A nanobody against the BolA protein of Saccharomycetaceae

The starting design is a 115-residue nanobody that sets all three CDR loops against a mostly helical face of its target, the BolA protein from Saccharomycetaceae. Every structure and every effect on binding described here comes from computation, with no experiment behind it.

Target sequence: MRQPLIRNIIRMMSDSVPANKSIEGPIAKAISSKINGNFNELTKFEIYNDSYKHAGHHGMSESDNVTESHFRIELVTDEFKGIPLPKRHRIIFDLLSNEMDKIHALQIKARSQDEEARILAKSK

Starting design: EVQLVESGGGLVQAGESLRLSCAASGSVSNILSMGWYRQPPGKQREGVAAISRAGFTYYAESVKGRFAISKANAKNTVYLQMNSLRPEDTAVYYCKVDTIRGDYWGQGTQVTVSS

In silico complex, binder last:
């Protein structure tokens, strides 16, 4: 799976999301629609359904949602520049409040383009 | 900075309707959502309705089906149509605007619903 690092928004995400084959469910589609529709200059968006890692837990058998219960998302936008991480998380949780009622866990990596570039530079 | 101008509150009888409006000005390009909170007498402020930048709407369970939120993007104005009002809807209603950098509150407008 390959991820282009910097591109024009939307088109990069529609064609380059082979890593997200597990996102075919209605909750994953709703999360993706809301993130793509509500952030300007979104240069990266990835979503991963990790529910299969938790399907064998005995406590989960009481849940209506065993196939779309755990997600990770990663997004990069210059709108986050100068915005503290707690505010970024609050913005995303508010936007996804209906989806949060339906899932057990959401992990978020929310970065500005400057922060993404620094992380990539360090991994050389 | 965002400045907010609220209007539309008042005194009505149960079963009647009111429409609140809130116009935002200033740094409006950074608005992520607009909406309404209310504070009933002697109670904590609670969320009522919100509308996101892309038009997704959110309602408190107690107002679903009776209240409708909408916006006019060209005017940066949010509206709350409140139908079938009940005495328990009596509160000070506050416009709230969330921006990427900070949140802003209106001055509040009183809505009183008599039985």
């Amino acid at each position: 799976m390959r991820q282009p690092l910097i591109r024009n928004i939307i088109r990069m995400m529609s064609d380059s999301v082979p890593a997200n084959k597990s996102i075919e469910g209605p909750i994953a589609k709703a999360i993706s629609s809301k993130i793509n529709g509500n952030f300007n200059e979104l240069t990266k968006f990835e979503i991963y359904n990790d529910s299969y890692k938790h399907a064998g837990h005995h406590g989960m058998s009481e849940s209506d949602n065993v196939t779309e219960s755990h997600f990770r998302i990663e997004l990069v936008t210059d709108e986050f520049k100068g915005i503290p991480l707690p505010k970024r998380h609050r913005i995303i949780f508010d936007l996804l409040s209906n989806e949060m009622d339906k899932i057990h866990a959401l992990q978020i990596k929310a970065r500005s383009q400057d922060e993404e570039a620094r992380i990539l530079a360090k991994s050389k | 900075e965002v400045q907010l101008v609220e209007s539309g509150g008042g005194l009505v009888q149960a079963g009647e309707s009111l429409r609140l409006s809130c116009a935002a000005s200033g740094s409006v390009s950074n608005i992520l959502s607009m909406g309404w909170y209310r504070q009933p007498p002697g109670k904590q402020r609670e969320g009522v309705a919100a509308i996101s930048r892309a038009g997704f709407t959110y309602y408190a369970e107690s107002v679903k089906g009776r209240f409708a939120i909408s916006k006019a993007n060209a005017k940066n104005t949010v509206y709350l149509q409140m139908n079938s009002l009940r005495p328990e809807d009596t509160a000070v209603y506050y416009c709230k605007v969330d921006t990427i950098r900070g949140d802003y509150w209106g001055q509040g407008t009183q809505v009183t619903v008599s039985s």

Numbering runs sequentially along each chain and follows no antibody scheme. In CDR2, S52, R53 and the backbone of A54 hydrogen-bond to target N38, and R53 forms a salt bridge with target E79. Binder F56 and Y58 lie near target K34, while L32 of CDR1 rests on target I91. In CDR3, I100 and R101 meet target I83, D103 pairs with target K87, and D98 sits near the similarly charged target D94.

Each candidate is built from, and compared with, the best design so far, called the incumbent. Substitutions are always in the binder.

The first candidate combines R to P at position 53 with F to L at position 56, for a large predicted loss. It cannot be placed reliably on the target. Proline cannot keep the salt bridge to target E79, and leucine offers less surface to target K34 and N38, so either could be responsible.

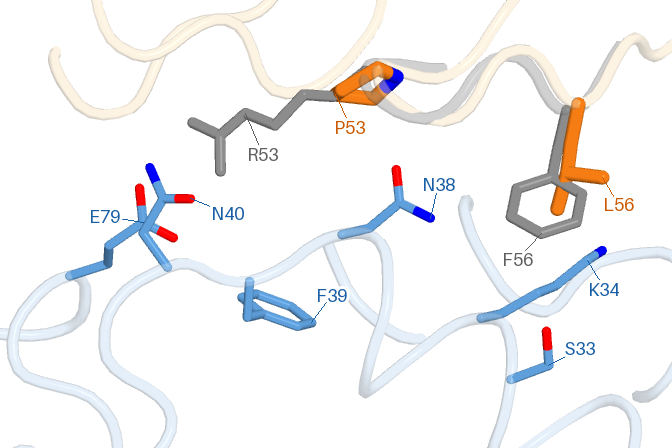
R to P at position 53 and F to L at position 56, overlaid on the incumbent's pose, with old side chains gray, new ones orange, and target residues, including K34, N38 and E79, blue. In every panel, a dashed line is a polar contact in that particular model; only those that persist from model to model count as bonds in the text.

Pairing A to V at position 54 with I to F at position 100 gives a large predicted loss. The alanine lies against target G37, and the isoleucine against target E79 and I83. Both replacements are bulkier, but with no dependable model of the complex, crowding is only a guess.

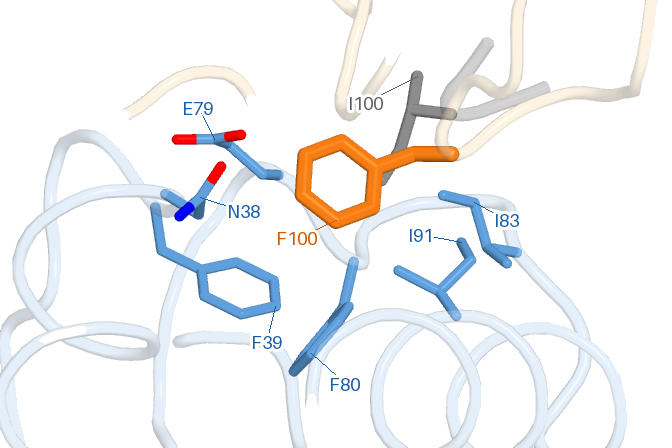
I to F at position 100, near target E79, F80, I83 and I91.

With L to P at position 32, the predicted loss is large and the binding geometry uncertain. Proline probably gives up leucine's hydrophobic contact with target I91, and may also distort CDR1.

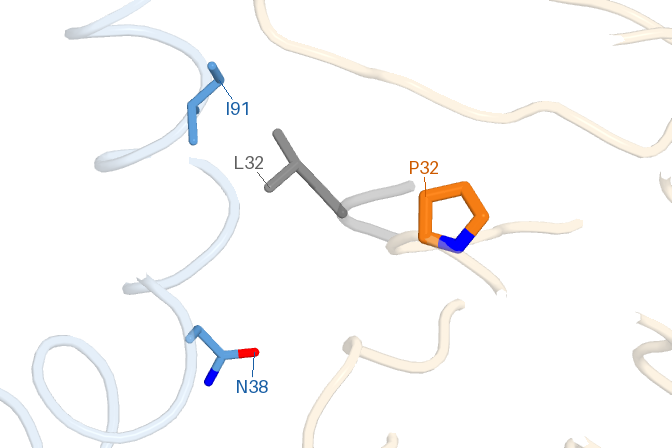
L to P at position 32, overlaid on the incumbent's pose beside target N38 and I91.

F to Y at position 56 together with D to R at position 98 brings a large predicted loss. A hydroxyl joins the ring beside target K34 and N38, and the charge near target D94 turns positive. That reversal looks attractive on paper, but no credible pose emerges to show what either substitution does.

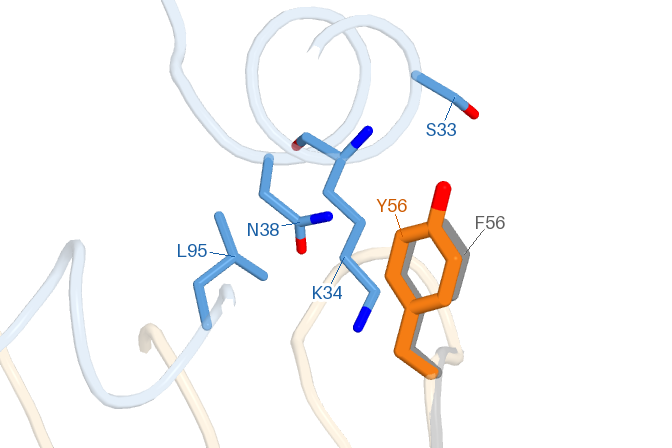
F to Y at position 56, overlaid on the incumbent's pose near target K34, N38 and L95.

The next candidate, F to L at position 56 with I to V at position 100, shows a large predicted loss and no settled placement. Both side chains shrink, which may thin the packing against target K34 and N38 on one side and target E79 and I83 on the other.

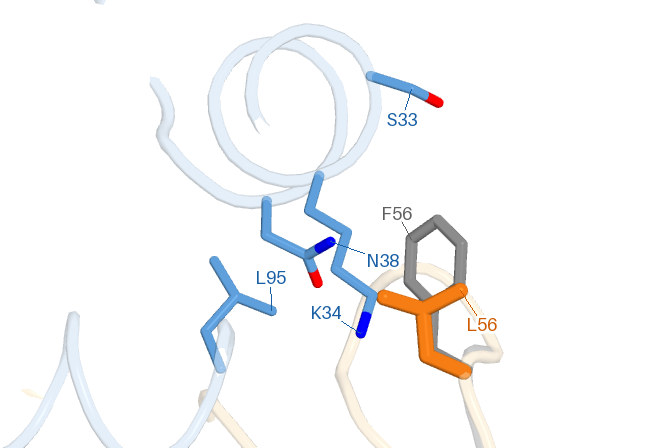
F to L at position 56, overlaid on the incumbent's pose near target S33, K34 and N38.

Y to I at position 58 produces a large predicted loss on its own. Tyrosine hydrogen-bonds to target K34 and the backbone of target L95, while also leaning on L95. The new pose is unreliable, but isoleucine plausibly lacks both the reach and the polar tip for this role.

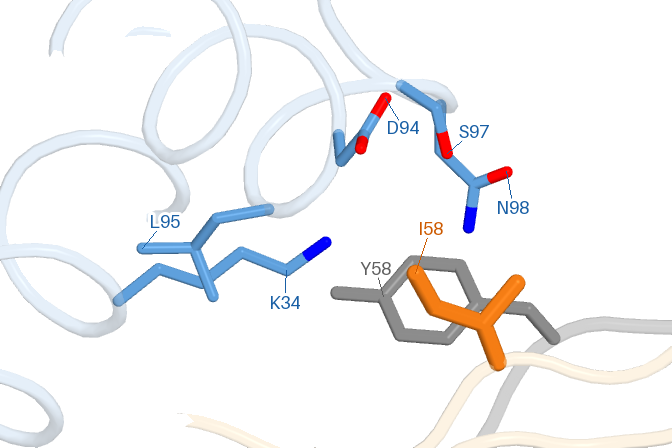
Y to I at position 58, with target K34, L95 and N98.

For R to Y at position 53, the result is a large predicted loss, without a well-defined complex. Tyrosine carries no positive charge to pair with target E79, which suggests that the arginine's salt bridge matters.

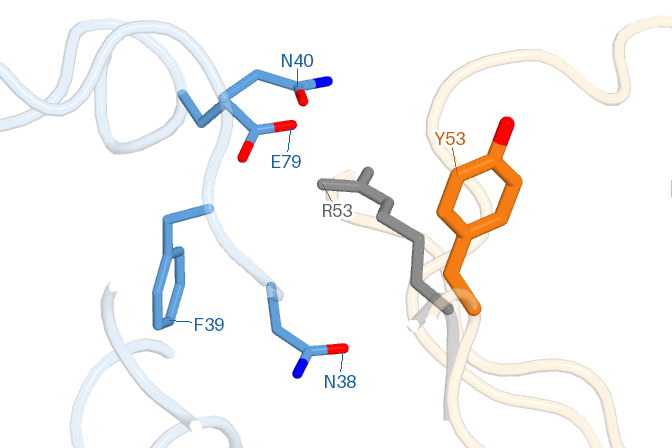
R to Y at position 53, overlaid on the incumbent's pose near target N38 and E79.

S to G at position 52 leads to a large predicted loss and leaves the binder's placement unresolved. Glycine removes the hydroxyl that bonds to target N38 and makes the backbone more flexible, and either effect could unsettle CDR2.

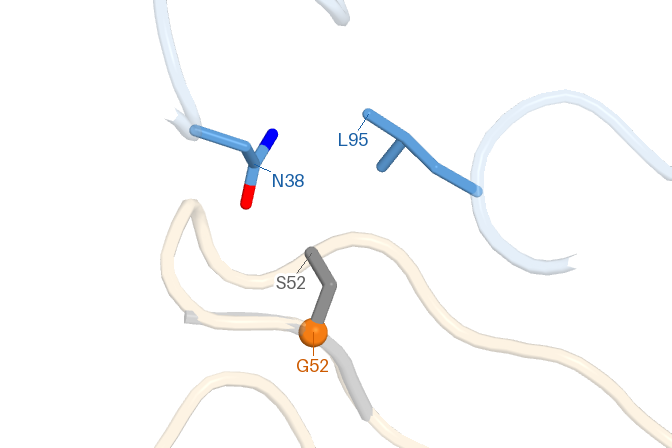
S to G at position 52, overlaid on the incumbent's pose beside target N38 and L95.

Combining S to T at position 52 with I to D at position 100 yields a large predicted loss, with no trustworthy pose. Threonine adds a methyl group beside target N38, while aspartate puts a negative charge where isoleucine meets target E79 and I83. Crowding and repulsion are both possible, and this candidate cannot separate them.

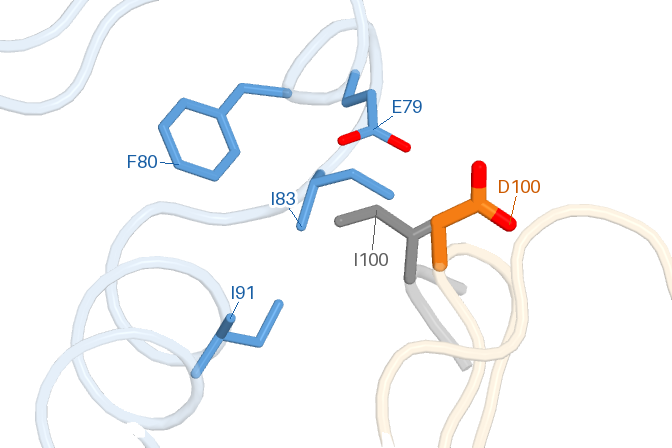
I to D at position 100, overlaid on the incumbent's pose near target E79, F80 and I83.

T to I at position 99 is a predicted loss, though a less severe one. Threonine only grazes target K87 and the candidate's pose is uncertain, so the contacts offer no explanation.

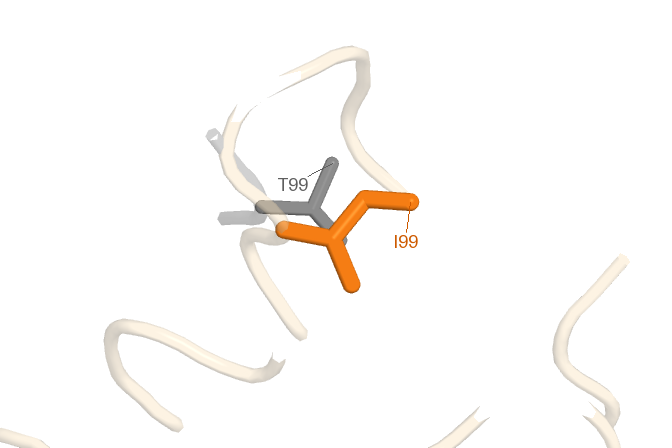
T to I at position 99, with no target residue near enough to draw.

I to L at position 100 gives a predicted gain and replaces the starting design as the incumbent. Leucine stays against target E79 but no longer against target I83. Elsewhere, the backbone of binder T99 gains a hydrogen bond to target K87, and binder F56 slips off target N38. Moving the side chain's branch away from the backbone may let CDR3 settle more comfortably.

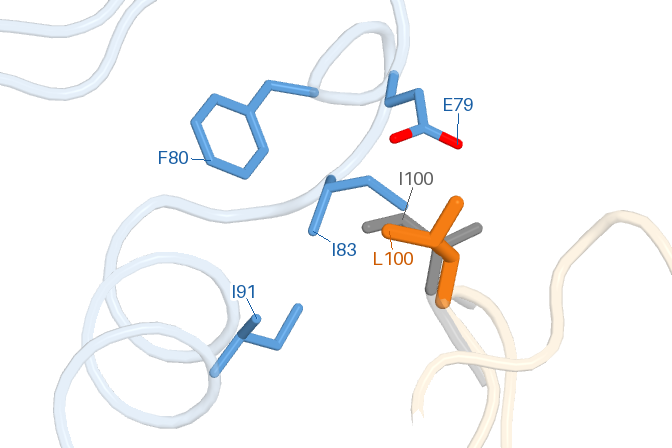
I to L at position 100, among target E79, F80, I83 and I91.

On that background, L to F at position 32 adds a predicted gain and is carried forward. Where leucine reaches only target I91, phenylalanine also meets target N38, F39 and L95, and binder Y58 picks up packing against target L95. The broad ring appears to fill a largely hydrophobic patch between the target's helices.

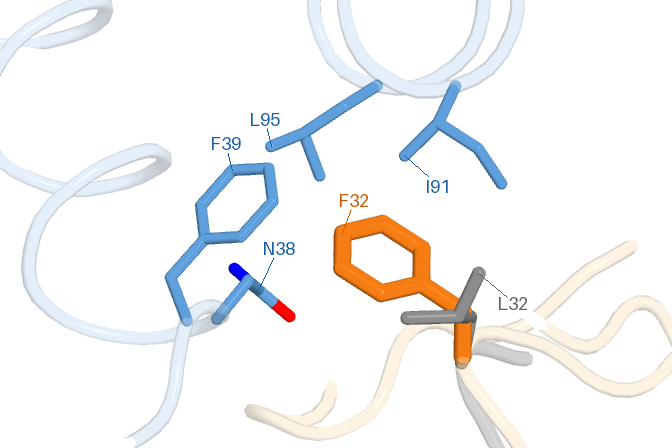
L to F at position 32, with target N38, F39, I91 and L95.

G to W at position 102 leaves predicted binding essentially unchanged and is not kept. Tryptophan, like glycine, hardly reaches target K87, so its bulk seems to go unused. A new hydrogen bond from binder R101 to the backbone of target G82 brings no evident benefit.

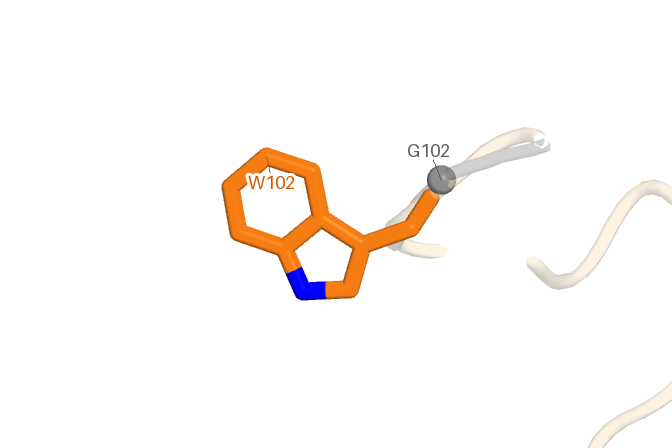
G to W at position 102, with no target residue close enough to show.

Y to K at position 58 with D to E at position 98 results in a predicted loss. Tyrosine's hydrogen bonds to target K34 and L95, and its packing against target L95 and N98, give way to a lysine bond to the backbone of target D94. The glutamate touches target I91 but remains near the negative charge of target D94.

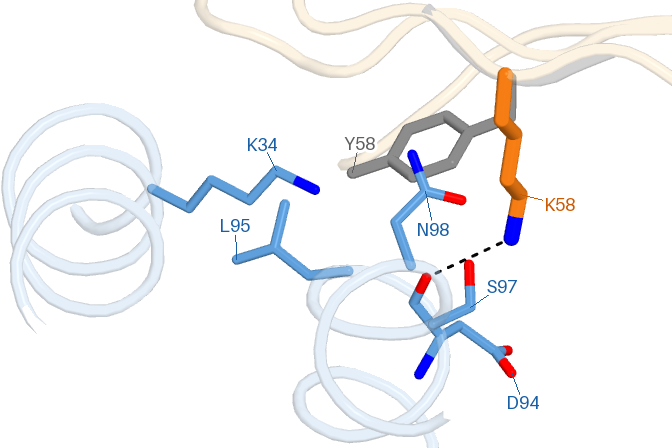
Y to K at position 58, near target K34, D94 and L95.

Taken alone, Y to K at position 58 is also a predicted loss, so the lysine needs no help from the glutamate to do harm. This time it hydrogen-bonds to target S97. As with isoleucine, the likely cost is the tyrosine's combination of ring packing and a well-placed hydroxyl.

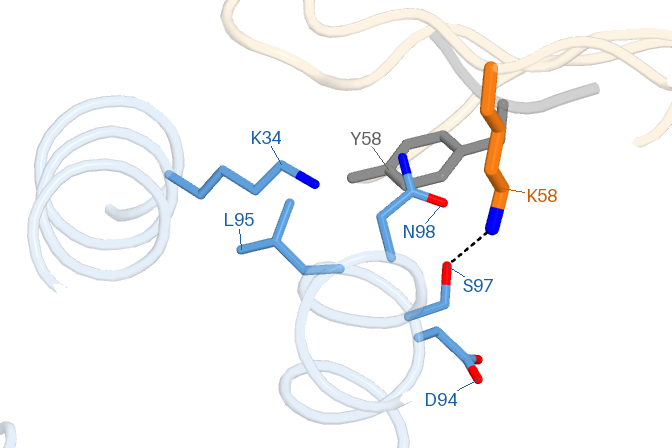
Y to K at position 58, near target L95, S97 and N98.

S to I at position 33 with D to E at position 98 makes a predicted gain, and both enter the incumbent. The serine has no stable contact, whereas isoleucine lies against target D94 and L95. Glutamate reaches target R90 for a salt bridge, though it is still near target D94. Binder L100 gains contact with target F80, binder F32 leaves target N38, and binder T99 and D103 lose their bonds to target K87. The added packing and the new charge pair may both contribute, but neither substitution is tested alone.

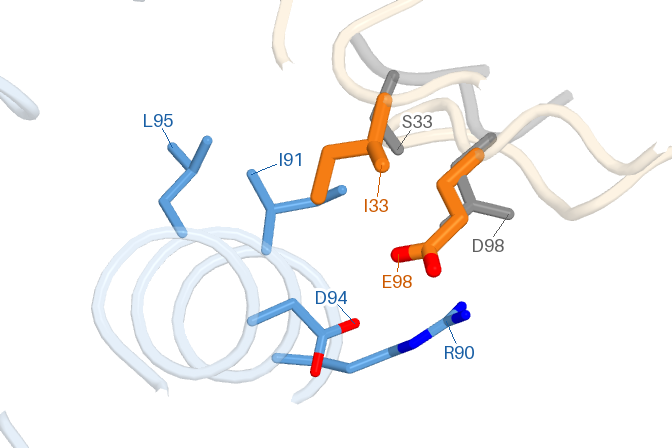
S to I at position 33 and D to E at position 98, with target R90, I91, D94 and L95.

D to E at position 103 makes little predicted difference, and the incumbent stands. The aspartate by now pairs with target R90. Glutamate only brushes that arginine, and binder E98 loses its own bridge to it, which suggests that these charge pairs are not decisive.

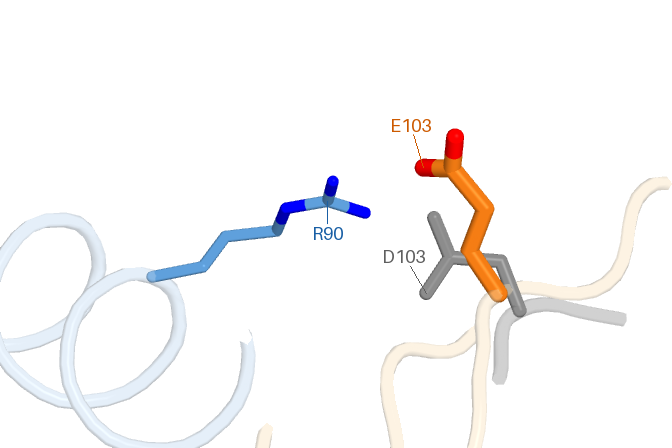
D to E at position 103, beside target R90.

After T to M at position 57, predicted binding is about level, so threonine stays. Neither side chain does more than skim target N98. Binder K96 is no longer close to the like charge of target R90, but with no clear advantage.

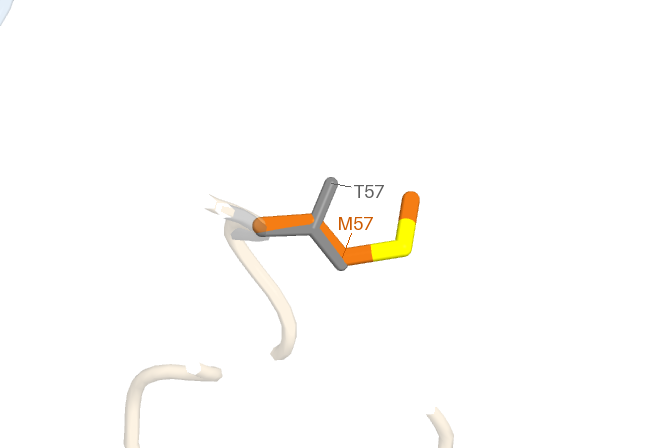
T to M at position 57, with no target residue within drawing range.

L to F at position 100 is predicted to be neutral and is not adopted. The ring keeps leucine's contacts with target E79, F80, I83 and I91 and adds target F39. Binder F32 regains target N38 and L95, and binder T99 its bond to target K87, but binder I33 loses packing against target L95, as does binder A54 against target N38. These shifts may cancel. Tolerance of phenylalanine here hints that valine at position 54 drives the earlier paired loss, although the backgrounds differ.

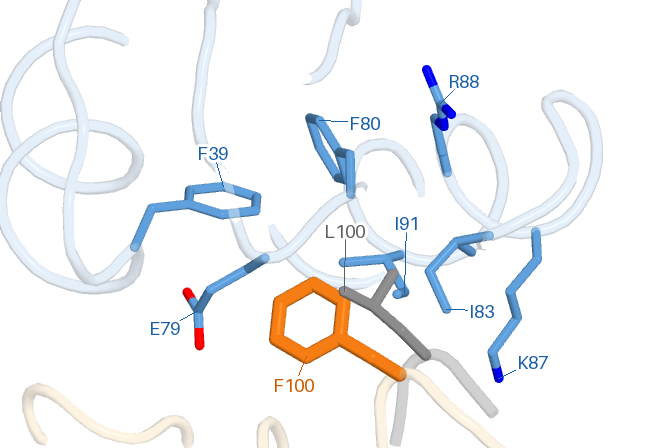
L to F at position 100, among target F39, E79, F80, I83 and I91.

The best design overall carries L to F at position 32, S to I at position 33, D to E at position 98 and I to L at position 100. It shows a large predicted gain over the start, and its interface is modelled with confidence.

Final design: EVQLVESGGGLVQAGESLRLSCAASGSVSNIFIMGWYRQPPGKQREGVAAISRAGFTYYAESVKGRFAISKANAKNTVYLQMNSLRPEDTAVYYCKVETLRGDYWGQGTQVTVSS

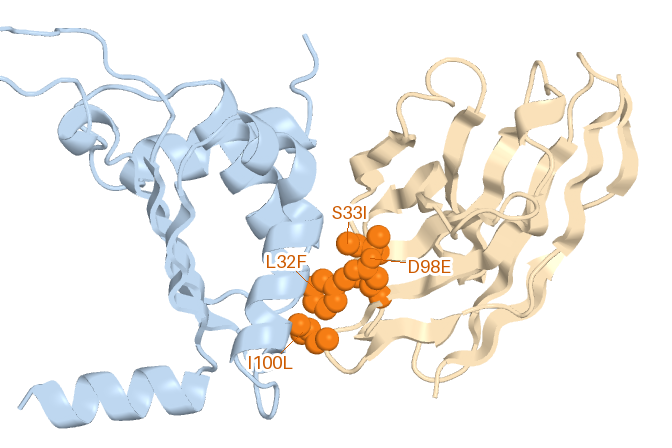
The whole final complex, with the target pale blue, the binder pale orange and the side chains that differ from the start as orange spheres.

The predictions favor a binder that keeps its CDR2 anchors: serine at position 52 to bond with target N38, arginine at 53 to pair with target E79, and tyrosine at 58 to cover target L95 and bond to its backbone. Binder A54 and F56 are sensible to retain, although the evidence there comes only from paired substitutions.

Around those anchors, the predictions favor hydrophobic coverage. That means an aromatic ring at position 32 against target F39 and I91, and leucine or phenylalanine at 100 beside target F80 and I83. Isoleucine at 33, over target D94 and L95, is favored jointly with glutamate at 98, near target R90. Larger side chains at the peripheral positions 57, 102 and 103 bring no expected benefit. The clearest things to avoid are proline at 32, glycine at 52, tyrosine at 53, isoleucine or lysine at 58, and isoleucine at 99.